# Substitutions in a nanobody directed at a BrnT family toxin

The nanobody covers a mixed surface on a BrnT family toxin: an acidic stretch of loop, neighbouring strands, nonpolar patches on helices, and the C-terminal tail.

Target sequence: MKEIIFEWDENKNQLNKVKHRIDFEEAKTVFYDDDAILFDDPDHSLEEERFLILGITEHDKLCIVSHCYRGEDNIIRIISARKATKNETKTYIRFAGGGRL

Starting nanobody: QVQLVESGGRLVQTGGSLRLSCAASGDTSGIRKMGWFRQAPGKEREFVAAIHLVLDYAYYADSVAGRFTISRDNAKNTVALQMNSLKPEDTAIYYCAAKKLNFNGPSIVYWGQGTQVTVSS

Computed backbone of the complex, before any changes:
């Protein structure tokens, strides 16, 4: 299988850092959270399928990361990242339980 | 890289209580969850309880819910399992486990060597 590669627009990364205090290097670490939850993003799915992943970063922040897949689905393009809302936090906790570590 | 040491397992009578402890040492940065599993003779290892160290929430197997409580010690990478209303079917080797974030692949799970709990009638 092909190696997973992360990419992004660096200008968007700088804007995201200013607006949300999260850069995309930190945001990509959410993809290594075994408890992360993947959602479809239907508002952007007609021309380029976009997804949201809810997970905890390496700096212990629960975040929503907007992304899409490129190449042969081995490239993850990060579009934006923000901290989770209270309701998203409740969703994460609800799904993270269930009899496993 | 991570060492887990359980303590507190012993023989107790039905209806009794027991507190297990697990201490993590070594490269403990990135540990996100710690928990307890158990294995009785002739059975598969089964989940007992876990606590998420970032969000500070605990969850339990149905068979122990309401009787067991997992907690963290503020003093260092230590979790405890308070076991109340013990039954003979709680007899098992109890293993501590820790899940550590891994940026080169799936998260890594570390295991302790286990501590024996025996509940007599």

Residues are numbered sequentially along each chain, without an antibody numbering scheme. Every structure, and every gain, loss or neutral effect, is a computational estimate rather than a measurement. Each step modifies the baseline, the best design so far, and is compared with it. Substitutions always refer to the binder.

## Step 1: R32->Y

Predicted affinity decreases with R32->Y in CDR1. Arginine forms a salt bridge with target D60 and a hydrogen bond to the backbone of target T57, whereas tyrosine only grazes target D33, D34 and D35. New packing by binder H52 and L55 apparently cannot compensate, so R32 stays.

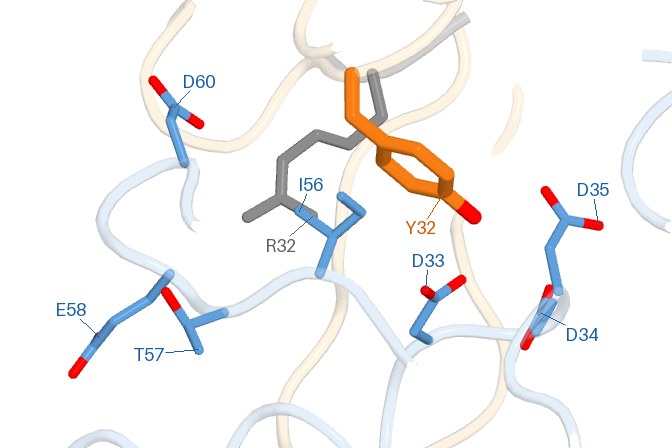
R32->Y near target T57, D60 and D33 to D35, with the old side chain gray, the new one orange and target residues blue. In every panel, a dashed line is a polar contact in that particular model; some don't hold up in repeat predictions, and the text doesn't count them.

## Step 2: K33->W

K33->W, also in CDR1, is expected to hurt. Tryptophan still packs against target L101, but the salt bridge to target D35 becomes a hydrogen bond, and binder K99 loses its bond to the target L101 backbone. The missing charge is a plausible cause, and lysine is retained.

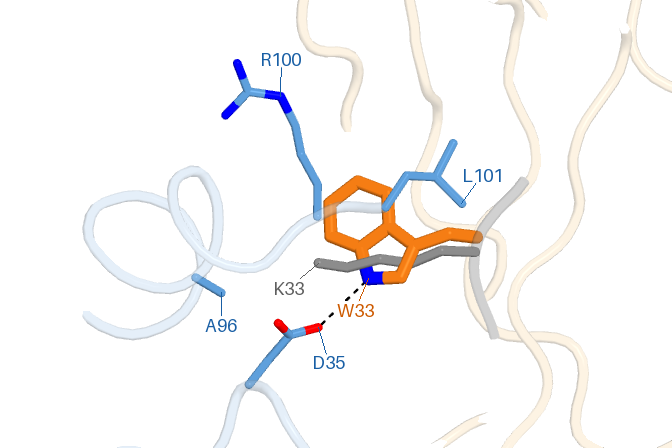
K33->W beside target D35 and L101.

## Step 3: V54->Y

In CDR2, V54->Y comes out behind in the prediction. Valine lies against target I56 and D60. Tyrosine stays on D60 and bonds to its backbone but leaves I56, suggesting that the large ring fits poorly. The baseline is unchanged.

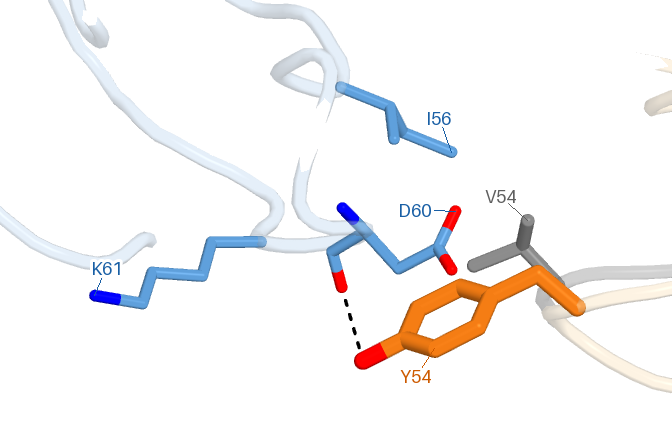
V54->Y with target I56, D60 and K61.

## Step 4: R32->D

R32->D gives a poorer predicted binder and is discarded. The links to target T57 and D60 disappear, and the new carboxylate sits near target D33 and D35, where repulsion is likely. Together with step 1, this suggests that a long, positive side chain suits the position.

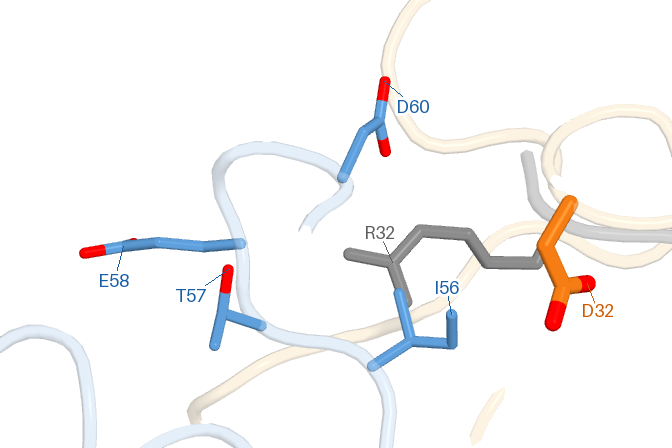
R32->D with target I56, T57, E58 and D60.

## Step 5: A97->S, N104->Q and V109->L

With A97->S, N104->Q and V109->L together in CDR3, predicted affinity increases. Leucine packs against target L101, which valine scarcely reaches. Serine, like alanine, only brushes that residue, and glutamine gains a faint contact with target Y32.

Elsewhere, binder R32 shifts its backbone hydrogen bond from target T57 to E58, binder F103 meets target T57, and binder V54 leaves target I56. Better burial of the target's terminal leucine may explain the gain, but no substitution is tested alone. All three enter the baseline.

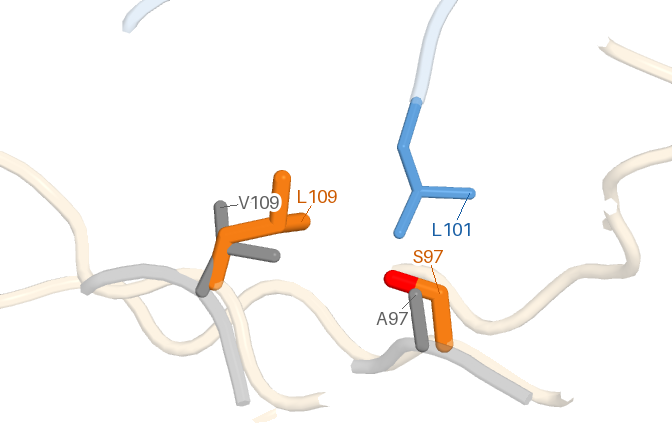
V109->L and A97->S around target L101.

## Step 6: K99->R

Predicted affinity is essentially unchanged by K99->R in CDR3. Both side chains form a salt bridge with target D34, pack against target L101 and bond to its backbone, and both lie near the like charge of target R100. The baseline keeps lysine.

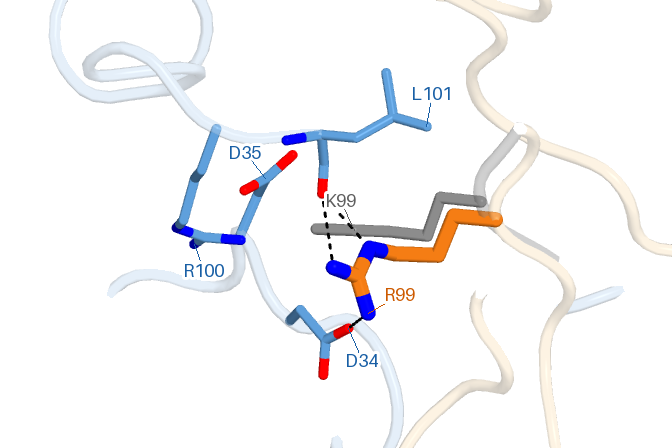
K99->R among target D34, R100 and L101.

## Step 7: K99->E

Predicted affinity is lower with K99->E. Packing against target L101 survives, but the position loses its backbone hydrogen bond and now presents a negative charge to target D34. Repulsion probably contributes, although other contacts also shift. Glutamate is not adopted.

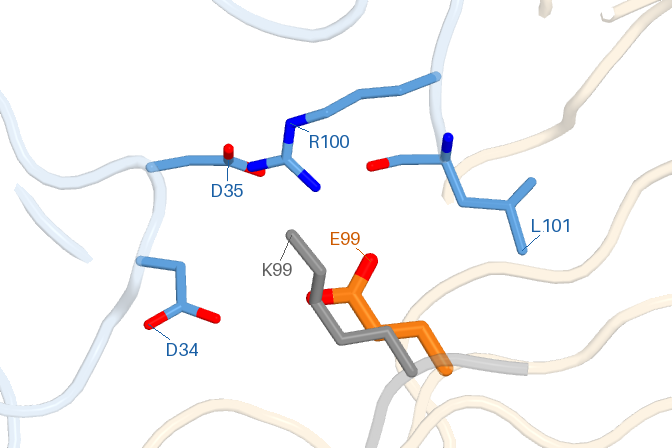
K99->E with target D34, D35 and L101.

## Step 8: V54->Q

V54->Q falls far behind in the prediction and is dropped. Glutamine touches target D60 just as valine does in this baseline, and binder R32 regains its bond to the target T57 backbone. These contacts do not explain so large a loss.

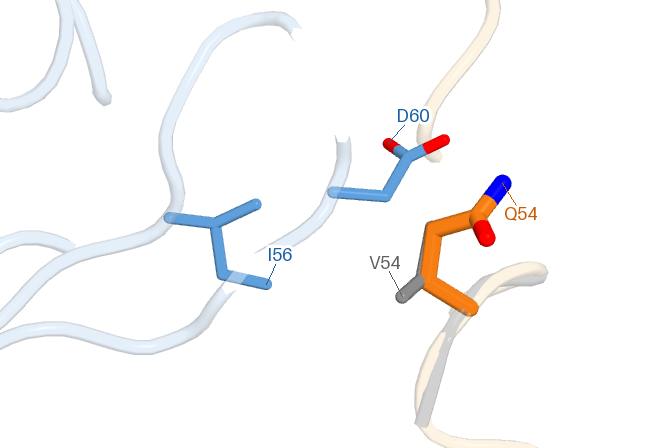
V54->Q beside target I56 and D60.

## Step 9: V54->T

V54->T is also expected to hurt. Threonine packs against target I56 and D60 and adds a hydrogen bond to D60, while binder F103 loses touch with target T57. All three replacements for valine introduce a polar group, so the cost of removing water from it may outweigh any new bond. Valine remains.

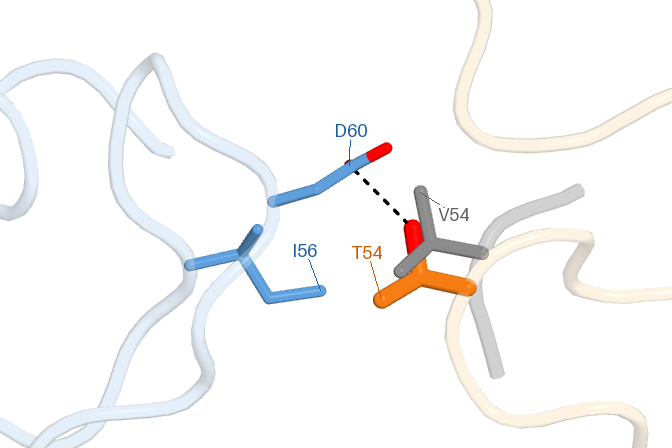
V54->T next to target I56 and D60.

## Step 10: Y57->R, L101->F and N102->K

Combining Y57->R in CDR2 with L101->F and N102->K in CDR3 makes a much poorer predicted binder. Arginine keeps tyrosine's contact with target I93 but not with A96. Phenylalanine rests on target D33 as leucine does, and lysine, like asparagine, hardly reaches target Y32. Framework residue F47 also separates from target R100.

Neither new charge finds a salt bridge, and arginine may suit the nonpolar helix patch poorly, but the loss cannot be assigned to one substitution. None is kept.

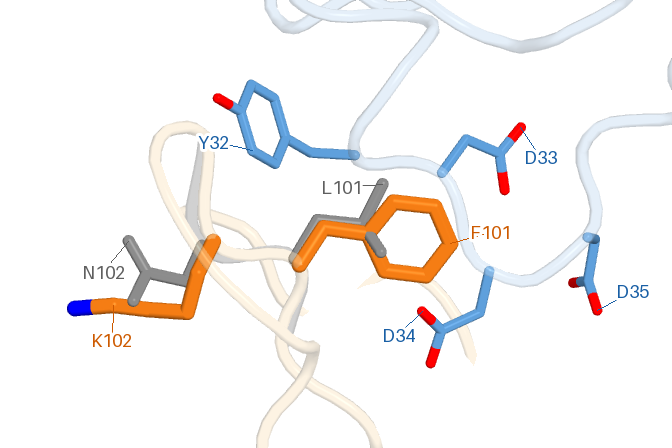
L101->F and N102->K near target Y32, D33, D34 and D35.

## Step 11: F103->L

F103->L in CDR3 comes out ahead in the prediction. Leucine keeps contact with target T29 and E58 and exchanges target T57 for Y32. Binder L101 now meets target Y32 too, binder V54 returns to target I56, and binder R32 bonds to the target T57 backbone instead of E58. The smaller side chain seems to let the loop settle more snugly, and it joins the baseline.

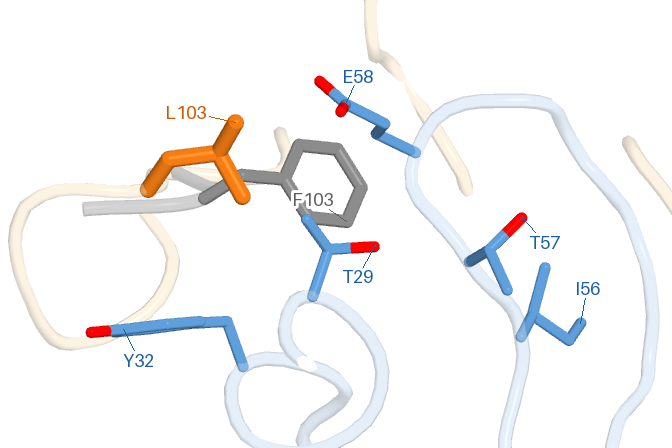
F103->L with target T29, Y32, T57 and E58.

## Step 12: L103->Y

Predicted affinity decreases sharply with L103->Y. Tyrosine keeps leucine's partners and adds a hydrogen bond to the target E58 backbone. However, binder L101 loses target Y32 and E58, and binder Y57 loses target A96. As with phenylalanine, a ring here may interfere with neighbouring packing, so leucine stays.

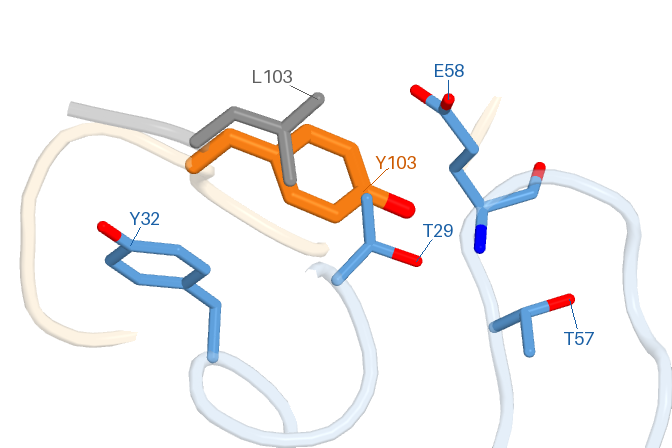
L103->Y with target T29, Y32 and E58.

## Step 13: K33->Y, L103->R and G105->F

Predicted affinity is much lower when K33->Y in CDR1 accompanies L103->R and G105->F in CDR3. Tyrosine trades the salt bridge to target D35 for a hydrogen bond and packing, while staying on target L101. Arginine gains a salt bridge to target E58 but gives up leucine's packing. Phenylalanine lies against target Y32, which glycine only skims, and binder Y59 moves its backbone bond from target R100 to I93.

The new contacts seem a poor exchange for the old, though individual effects cannot be separated. The baseline stands.

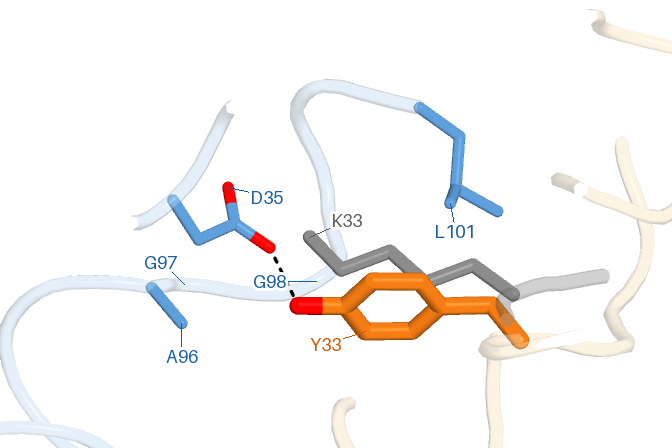
K33->Y with target D35, A96 and L101.

## Step 14: G105->E

G105->E is expected to hurt considerably and is set aside. Glutamate finds no stable partner, and binder L101 loses its packing against target Y32. Glycine may permit a loop shape that larger residues disfavor, or the added negative charge may be unwelcome near an acidic surface.

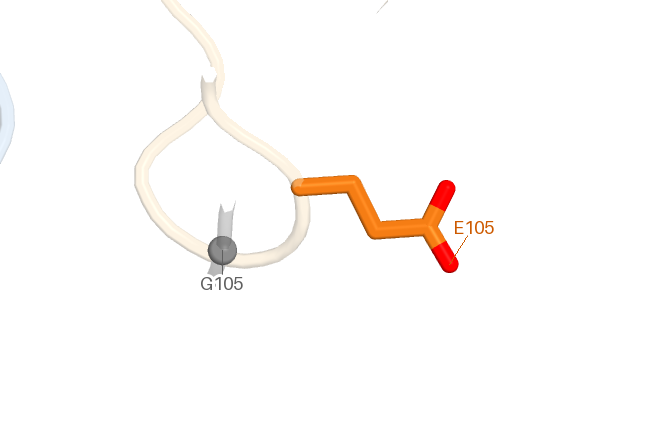
G105->E, with no target residue close enough to be drawn.

## Step 15: K99->L

K99->L comes out about level in the prediction, so lysine stays. Leucine still packs against target L101 but loses the bond to its backbone and the salt bridge to target D34. It also removes the like charge near target R100, which may offset those losses. A positive charge therefore appears optional here.

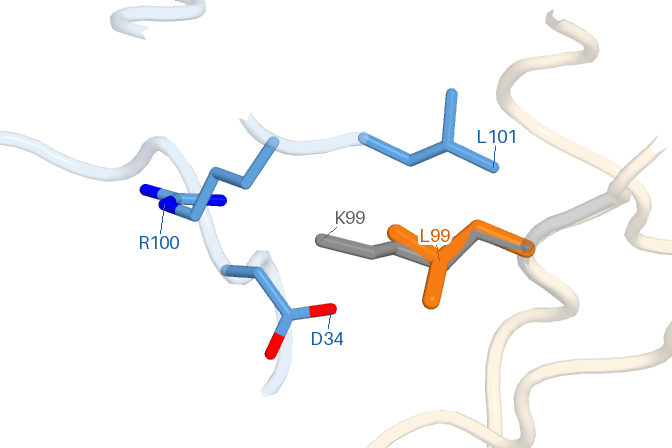
K99->L among target D34, R100 and L101.

## Step 16: Y57->F

Y57->F in CDR2 yields a better predicted binder and is carried forward. Without the hydroxyl, the ring still packs against target I93 but no longer against A96. Binder K33 gains a hydrogen bond to the target A96 backbone, and binder Y59 packs against target R100. A purely nonpolar ring may suit this helix while leaving its neighbours room to adjust.

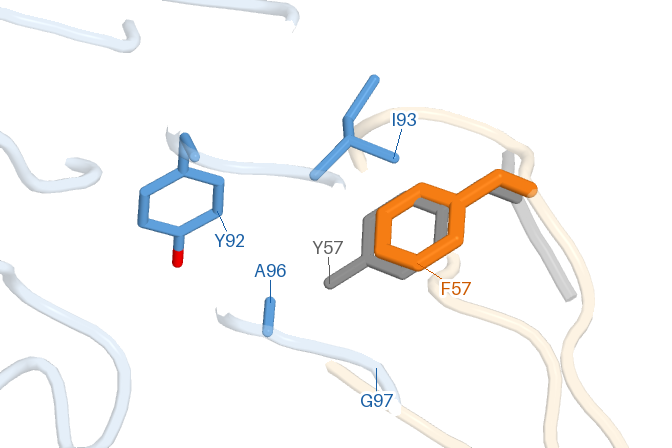
Y57->F near target Y92, I93, A96 and G97.

## Step 17: K99->W

Predicted affinity decreases with K99->W. Tryptophan only grazes target D34 and loses lysine's contacts with target L101, while binder K33 loses its contacts with target A96 and L101. Since leucine is tolerated, bulk is a likelier cause than lost charge. Lysine is retained.

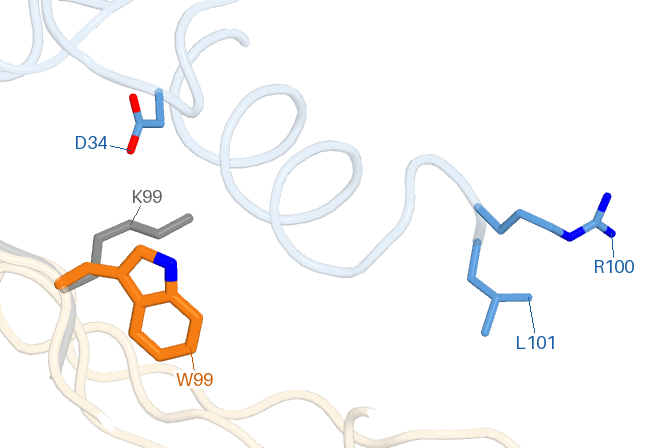
K99->W with target D34, R100 and L101.

## The resulting design

The best design is the baseline from step 16, carrying Y57->F, A97->S, F103->L, N104->Q and V109->L. Its predicted affinity is much higher than that of the starting nanobody, and its interface is modelled with confidence.

Final nanobody: QVQLVESGGRLVQTGGSLRLSCAASGDTSGIRKMGWFRQAPGKEREFVAAIHLVLDFAYYADSVAGRFTISRDNAKNTVALQMNSLKPEDTAIYYCSAKKLNLQGPSILYWGQGTQVTVSS

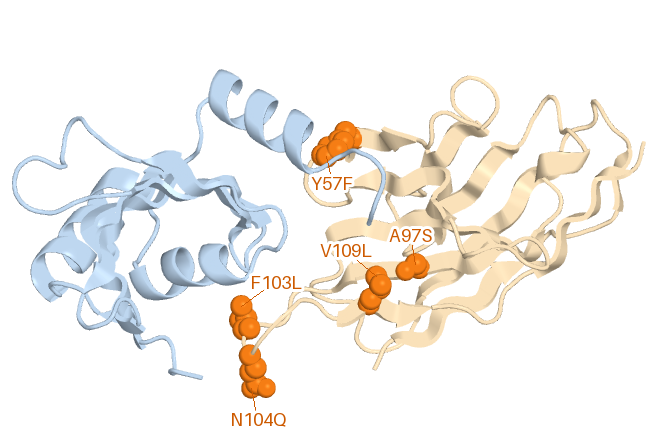
The final complex, with the target pale blue, the binder pale orange and side chains that differ from the start as orange spheres.

## What this target wants from a binder

The predictions favor positive residues in CDR1, with binder R32 paired to target D60 and binder K33 to target D35. Binder position 99, between target D34, R100 and L101, is more permissive and accepts lysine, arginine or leucine.

Elsewhere they favor well-fitted nonpolar side chains: binder V54 against target I56 and D60, binder F57 against target I93, and binder L103 beside binder L101 on target Y32 and E58. Glycine is preferred at binder position 105. The target's tail is held by binder F37, F47, Y59 and L109, with binder L55 on target I56 and Y92 and binder S107 bonded to target D34. Of these last positions, only 109 is varied, and only in combination.

The predictions disfavor acidic residues at binder positions 32, 99 and 105, polar groups at 54, and aromatic rings at 32, 33, 99 and 103. An extra hydrogen bond is not enough on its own, as the substitutions at 54 and 103 illustrate, so each side chain should also be judged by the packing it preserves around it.